A binder at this site on the mycobacterial deazaflavin-dependent nitroreductase had a mixed chemical problem to solve. The surface combined greasy methionine, leucine and valine side chains with exposed loop backbone and charged groups, so covering the nonpolar parts risked leaving polar atoms without partners.

Target sequence: MTEGVTSDTYRELSESGVQKHNNRMIRLLRENGGKLPGVPDDEMPVLIVTITGAKSGIQRLTPLGYFEHRGRRFVVGSNGGQERPPSWIFNVRANPEVTVEVVPNVYAAVARELNSEERHRMFQALAAKYAFFGDYQSRITRVIPMFELVPC

Starting 69-residue minibinder: SDDDDDDFIFRNPWLSRYYYDVENSPPNKEERLKAVKEIVKKLKKMGLPEEFIEEVKKKLEELVKKLSQ

The predicted pose of the binder on its target:
């Protein structure tokens, strides 16, 4: 039987191991007012983005850590400090119109990729708060992109 | 397909943070394995399925082996 299958399943592929994990985390977020049990309060908060696949057109709910700075929200393509970028950035570059859920509030947004100058400044602010992002960037050759989730 | 083929451990910020923490633990096997045990305890508190927790544990232990070579 499917665990926590909802109306959103029409927009997702069948429950694979990765999708099962994402769906369970989304349930935990929604059930706990946007927080995850057992995760320290000083960890990066998590939102949910509905992202349309660049090739398939299939919408998937993707939980992402986000950085809030002066009332603006950013998501970061760090992929845990791996050289290979996360696939979601490929999809949002192709399909920048997204739905954002910061539990319990849901809104439409555009995932706007920061240019080099904006990215530099905002990444400095990110790394000042979460030092491990600075370590990530120092260890890889690609520039870690950032996207602002601009409400529309 | 457009499926995210990234390792599941890197899709979520705290899972990727846990992977990073193990990687940057003091460079000895005992301390890294201790970090893995603490992560497993945290995952159990989240109420994640036991088979998924075992999958995360396995990936972290593989990292420890890699770093011990």
């Amino acid at each position: 039987m499917t665990e926590g299958v909802t109306s959103d399943t029409y927009r997702e592929l069948s429950e694979s191991g990765v999708q099962k994990h994402n769906n369970r985390m989304i349930r935990l977020l929604r059930e706990n007012g946007g927080k995850l049990p057992g995760v320290p309060d000083d960890e990066m908060p998590v939102l949910i983005v509905t992202i349309t696949g660049a090739k398939s057109g299939i919408q998937r709910l993707t939980p992402l850590g986000y950085f809030e700075h002066r009332g603006r929200r950013f998501v970061v393509g760090s992929n845990g400090g791996q050289e290979r970028p996360p696939s979601w950035i490929f999809n949002v570059r192709a399909n920048p119109e997204v739905t954002v859920e910061v539990v319990p509030n849901v809104y439409a947004a555009v995932a706007r990729e920061l240019n080099s100058e904006e990215r530099h400044r905002m990444f400095q602010a990110l790394a000042a708060k979460y030092a491990f992002f600075g370590d990530y960037q120092s260890r890889i050759t690609r520039v870690i992109p950032m996207f602002e989730l601009v409400p529309c | 397909s457009d499926d995210d083929d990234d390792d599941f451990i890197f899709r979520n910020p705290w899972l990727s943070r846990y992977y990073y923490d193990v990687e940057n633990s003091p460079p000895n096997k005992e301390e890294r394995l201790k970090a893995v045990k603490e992560i497993v305890k945290k995952l159990k508190k989240m109420g994640l399925p036991e088979e998924f927790i075992e999958e995360v544990k396995k990936k972290l232990e593989e990292l420890v082996k890699k770093l011990s070579q």

All structures and binding effects here were computed, so they are presumably reasonable guesses, but none was measured. Each mutant was compared with the parent sequence, meaning the best design up to that point, and every substitution was in the binder.

## Mutant 1: D2E

The D2E mutant, set against the parent sequence, was predicted to bind about equally well. In the binder's acidic N-terminal tail, D2 had hydrogen-bonded to the backbone of target A54, K55 and S56 and to the S56 side chain. Glutamate kept those bonds, so the extra methylene seemed tolerable. The parent sequence stayed.

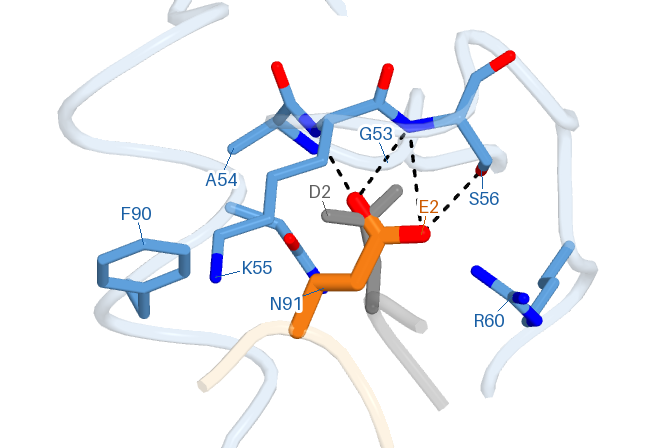
D2E beside target A54, K55 and S56, with the old side chain gray, the new one orange and target residues blue. The close-ups each come from a single predicted structure, whose polar contacts are dashed; the text counts only contacts that most of the models share.

## Mutant 2: M46Q and P49L

M46Q with P49L greatly weakened predicted binding. M46, in the binder's second helix, had rested against target P37 and V39, and loop residue P49 against target R24. The mutant could not be placed reliably. Either a polar amide on a greasy patch or the loss of proline's rigidity could have been responsible.

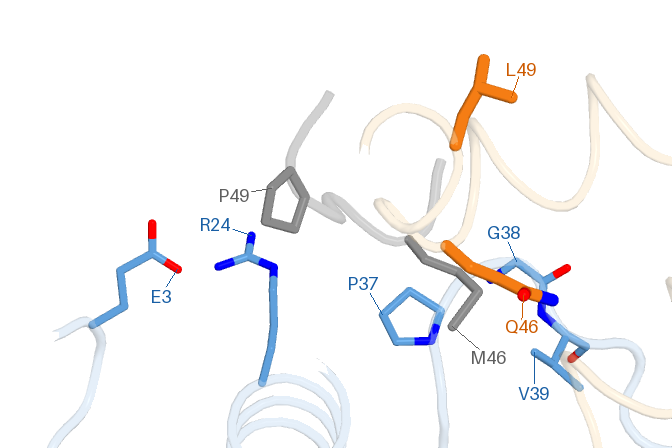
M46Q and P49L laid onto the earlier pose, near target R24, P37 and V39.

## Mutant 3: D2N

D2N was a probable wash for binding and was not kept. Asparagine lost the hold on the target's A54–S56 loop, but binder D3 moved in against target G53 and K55. A neighboring aspartate apparently could stand in.

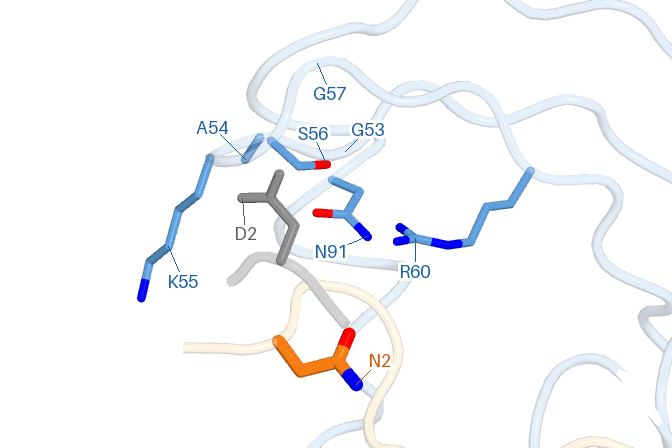
D2N near target G53, A54, K55 and S56.

## Mutant 4: W14F and L33E

The W14F/L33E mutant was predicted to be a much stronger binder and became the parent sequence. In the first helix, W14 had touched target M25 and L36. Phenylalanine kept both and also reached target V39 and V46, while binder P13 traded target G65 for P63 and L64.

The smaller ring plausibly sat better in this hydrophobic patch. Position 33, in the second helix, made no lasting target contact either way, but L33E could not be denied a share of the credit.

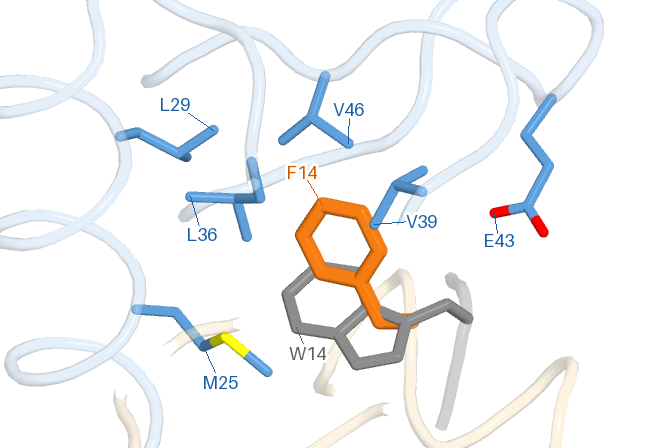
W14F among target M25, L36, V39 and V46.

## Mutant 5: E51A

E51A sharply weakened modelled binding. In the parent sequence, E51 on the third helix formed a salt bridge with target R24, which alanine could not do. Binder M46 also lost target V39, and binder L48 lost target M25, suggesting that the charge pair steadied the nearby packing.

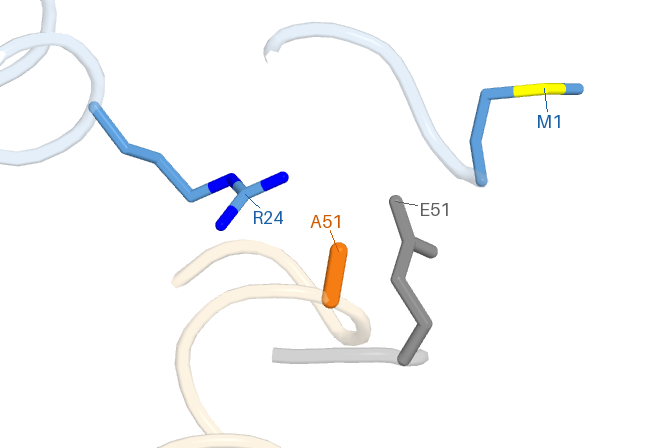
E51A beside target R24.

## Mutant 6: D2V and D6Q

D2V with D6Q was a probable large impairment, with no dependable binding geometry. D2 had hydrogen-bonded to the target's A54–S56 loop and paired with target R60, while D6 had hydrogen-bonded to target S87. Removing both carboxylates may have unmoored the tail, though their separate costs were unknown.

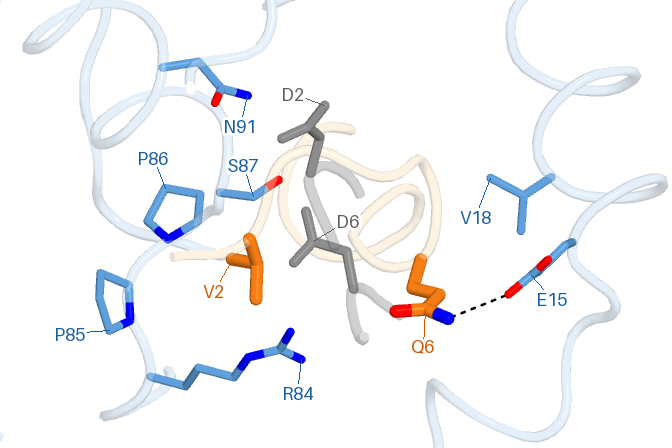
D2V and D6Q with target R84, P86, S87 and N91.

## Mutant 7: L15I

The L15I mutant was predicted to bind far more weakly than the parent sequence. Neither side chain held a target contact, yet binder F8 lost target H21, and binder P13 lost target P63 and L64. The effect was presumably indirect, perhaps because β-branched isoleucine fitted the first helix less well.

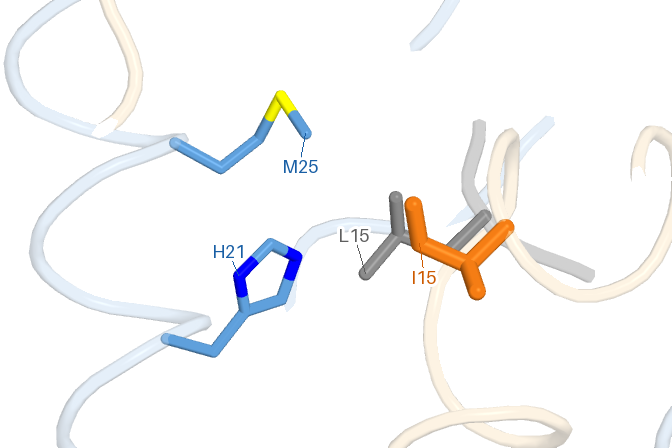
L15I near target H21 and M25.

## Mutant 8: R11N

R11N strengthened predicted binding and was carried into the parent sequence. In the loop before the first helix, arginine had touched target V18 and W88. Asparagine kept only V18, and binder Y18 gained a hydrogen bond to target E43. A compact, neutral residue may have let the helix settle, though the local contacts did not explain the gain.

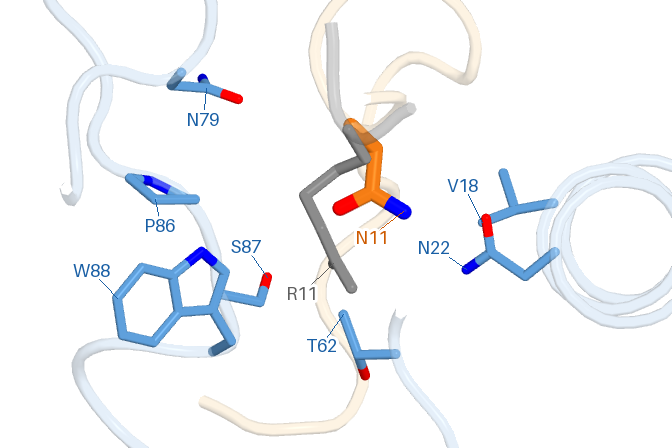
R11N with target V18 and W88.

## Mutant 9: F14G

F14G was a probable severe impairment, and the complex had no trustworthy arrangement. Glycine removed the ring lying against target M25, L36, V39 and V46. It likely left that patch uncovered and loosened the helix as well.

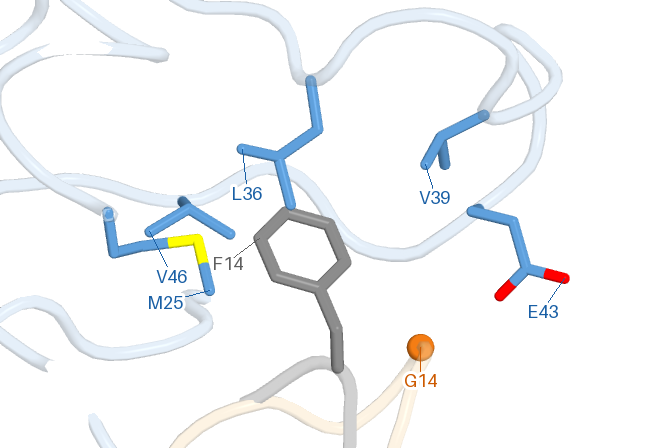
F14G with target M25, L36, V39 and V46.

## Mutant 10: P13F and M46V

The P13F/M46V mutant was predicted to be a much weaker binder. Binder P13 had fitted against target V46, P63 and L64. Phenylalanine kept V46 but lost the others, spreading toward target E43, M44, G65 and F132. At binder position 46, the shorter valine gave up methionine's contacts with target L36 and V39 and only grazed L28 and P37. Either change could have spoiled the fit.

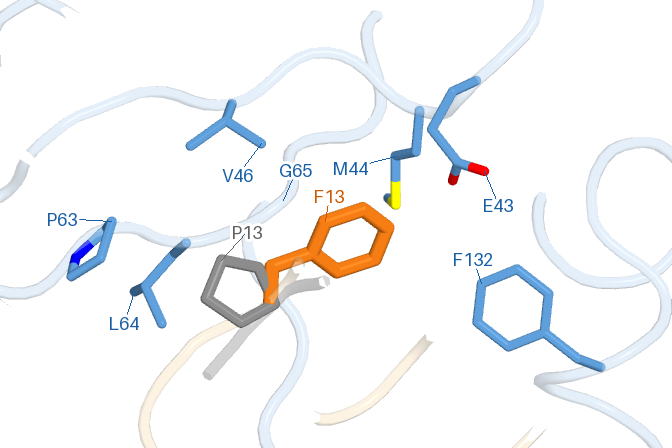
P13F with target V46, P63, L64 and F132.

## Mutant 11: N12Y and P49F

N12Y with P49F weakened predicted binding. Binder N12 had only brushed target M25, whereas tyrosine lay against M25 and P63 and hydrogen-bonded to target N22. F49 kept proline's contact with target R24 and added H21. However, binder P13 lost target P63 and L64, and binder F14 lost target V46, so the added bulk seemed to displace better packing.

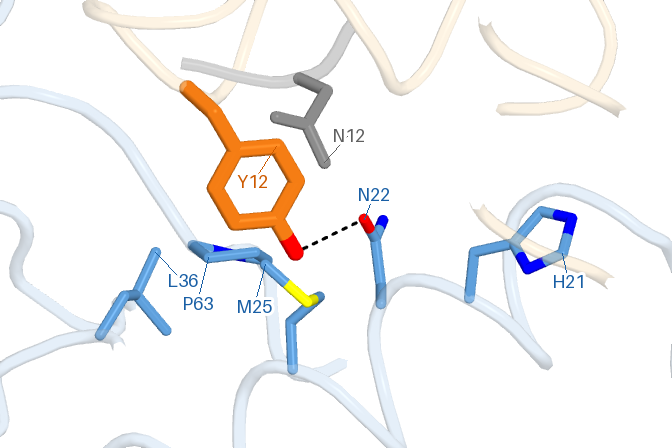
N12Y near target N22, M25 and P63.

## Mutant 12: R17L

R17L was a probable major impairment, leaving the binder's placement uncertain. R17, in the first helix, had lain against target F132. Arginine offers an aromatic ring both a long aliphatic stem and a flat cation, and leucine's hydrophobicity was apparently no substitute.

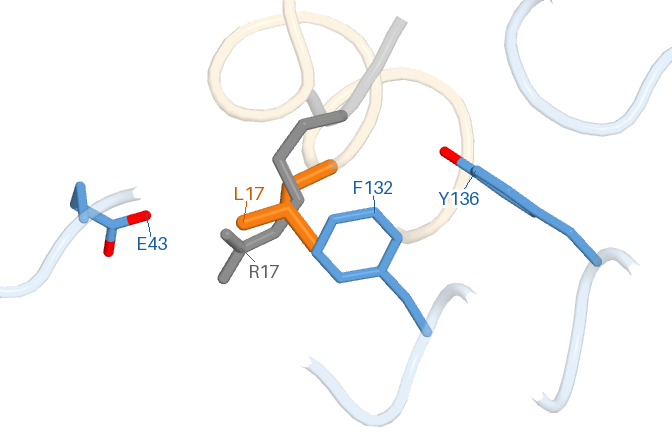
R17L near target E43, F132 and Y136.

## Mutant 13: G47A and P49L

The G47A/P49L mutant was expected to bind far more weakly. G47 had skimmed target L28, whereas A47 made a backbone hydrogen bond to target R24, which L49 touched as proline had. Binder Y18 and K42 both lost their bonds to target E43. Replacing glycine and proline may have reshaped this binder loop, although P49L was never tested alone.

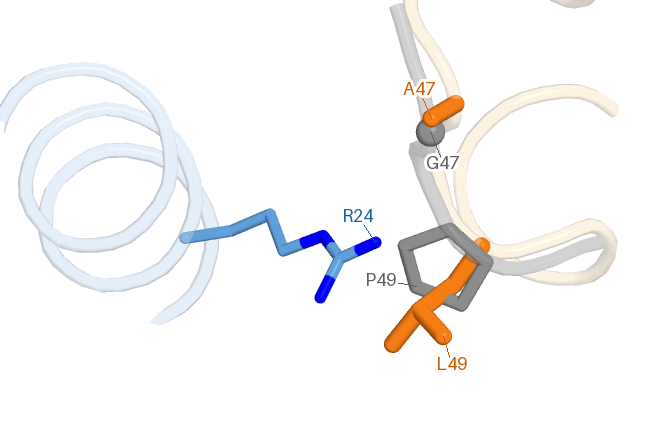
G47A and P49L beside target R24.

## Mutant 14: R17P and Y20F

R17P with Y20F greatly weakened computed binding, and no convincing complex emerged. R17 had contacted target F132, while Y20 had lain against target F132, D135, Y136 and R139 and hydrogen-bonded to D135. Phenylalanine lacked the hydroxyl for that bond, but proline within the helix could have been damaging enough alone.

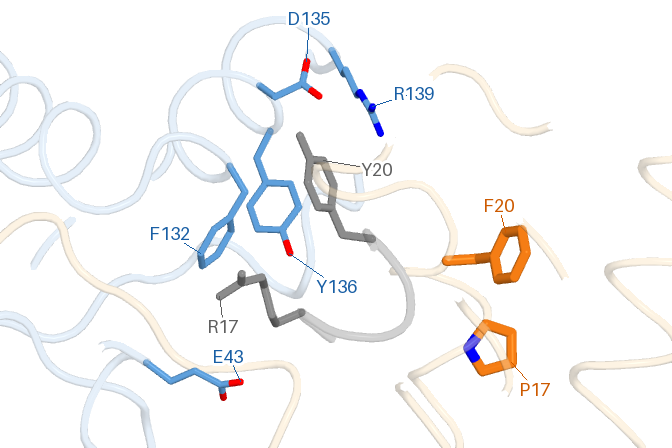
R17P and Y20F laid onto the earlier pose, with target F132, D135, Y136 and R139.

## Mutant 15: N24Y

N24Y was a probable large impairment. N24, in the first helix, had hydrogen-bonded to target R139. Tyrosine merely leaned on that arginine, and binder E23 lost its salt bridge to it. R139 seemed to need polar partners more than a bulky ring.

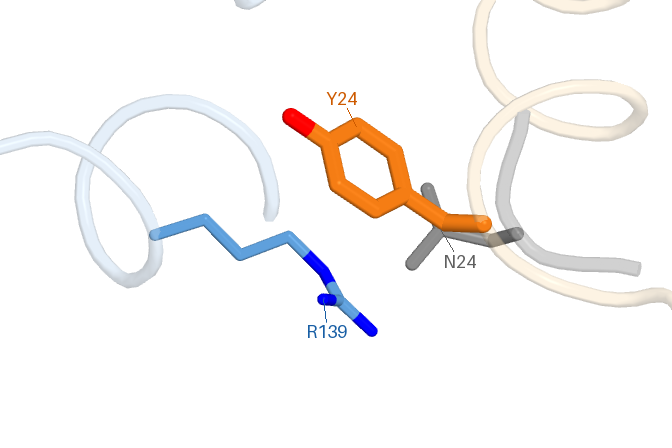
N24Y beside target R139, with the old binder laid onto the new pose.

## Mutant 16: Y18F

The Y18F mutant was predicted to be a weaker binder than the parent sequence. Deleting the hydroxyl removed the first helix's hydrogen bond to target E43, and phenylalanine found no lasting contact. The binder also shifted, with its D3 replacing D2 at target G53 and K55. The hydroxyl probably helped fix the orientation.

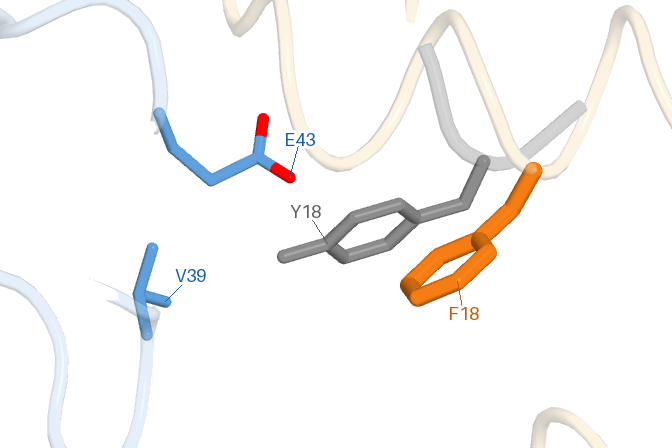
Y18F near target V39 and E43.

## Mutant 17: S1Y and L48W

S1Y with L48W weakened modelled binding. Binder position 1 moved from target K55 to S87 and F90. Loop residue L48 had touched target M25 and L28, and tryptophan kept M25 while reaching L36 and P37. Binder Y18 and K42 lost their bonds to target E43, and binder E51 its salt bridge to target R24. The new aromatic contacts apparently did not repay those losses.

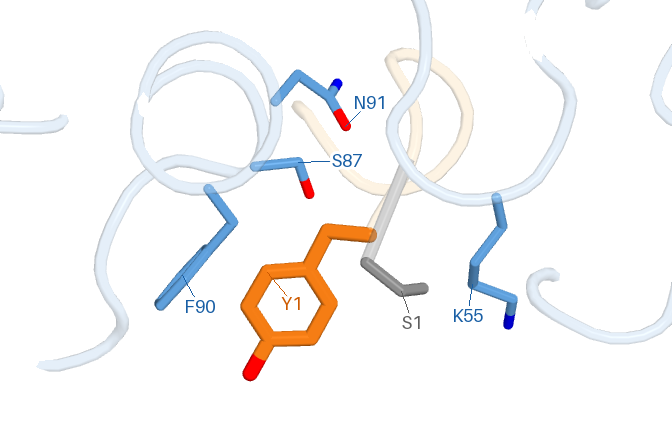
S1Y with target K55, S87 and F90.

## Mutant 18: S16D and R17L

S16D with R17L was a probable severe impairment, without a credible docked position. In the parent sequence, binder S16 made a backbone hydrogen bond to target Y136, and R17 met target F132. R17L had been very costly alone, so aspartate offered no rescue and its own effect remained unclear.

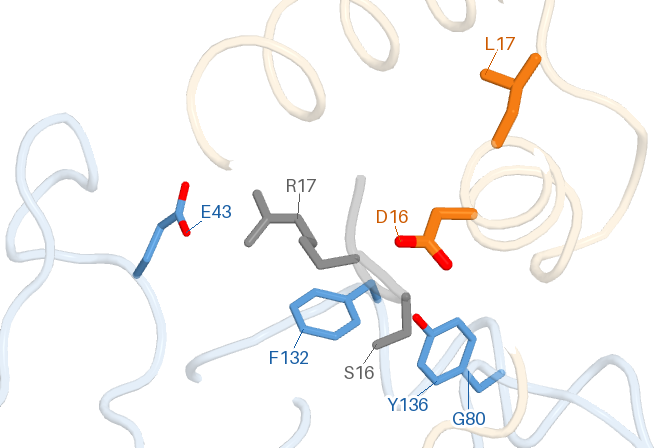
S16D and R17L laid onto the earlier pose, near target F132 and Y136.

## Mutant 19: F14W and L48F

The F14W/L48F mutant was predicted to be a far weaker binder. Tryptophan kept target M25, L36 and V39 but lost V46, and binder P13 slipped from target P63 and L64 back to G65. F48 retained leucine's contacts with target M25 and L28. This reversal supported phenylalanine as the better fit at position 14, though L48F may have contributed.

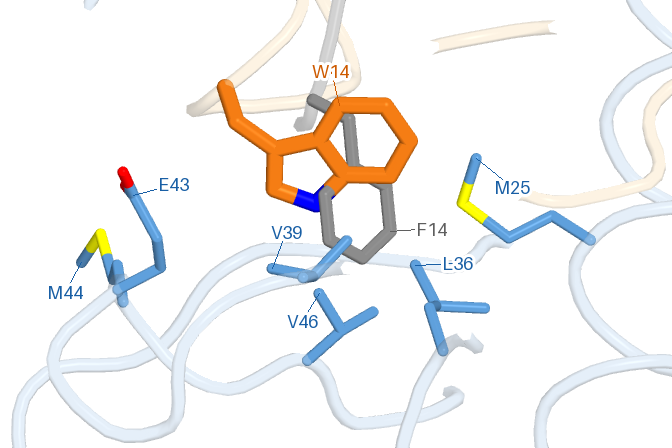
F14W among target M25, L36, V39 and V46.

## What the predictions favored

The best design was mutant 8, carrying R11N, W14F and L33E. It was predicted to bind far better than the starting design, with a confidently modelled interface.

Final sequence: SDDDDDDFIFNNPFLSRYYYDVENSPPNKEEREKAVKEIVKKLKKMGLPEEFIEEVKKKLEELVKKLSQ

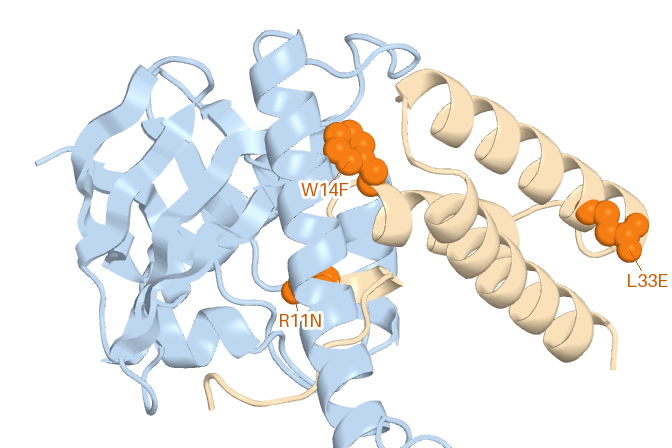
The whole final complex, with the target pale blue, the binder pale orange and side chains that differ from the start as orange spheres.

The predictions favored a snug hydrophobic center, with binder F14 against target M25, L36, V39 and V46, and P13 against target P63 and L64. Binder M46 and L48 covered the same patch, although they were only changed in pairs. Nearby, asparagine beat arginine at binder position 11, and leucine beat isoleucine at 15.

Around that center, the models preferred specific partners: binder R17 for target F132, the Y18 hydroxyl for target E43, binder E23 and N24 for target R139, and binder E51 for target R24. Binder Y20 met target D135 but was never tested alone. The tail tolerated glutamate or asparagine at position 2 in the starting design, but later fared badly when D2 and D6 were replaced together.

The things to avoid, by these predictions, were emptying position 14, stripping polar partners from the target's charged residues, and combinations that replaced G47 or P49 or crowded the center with larger aromatics.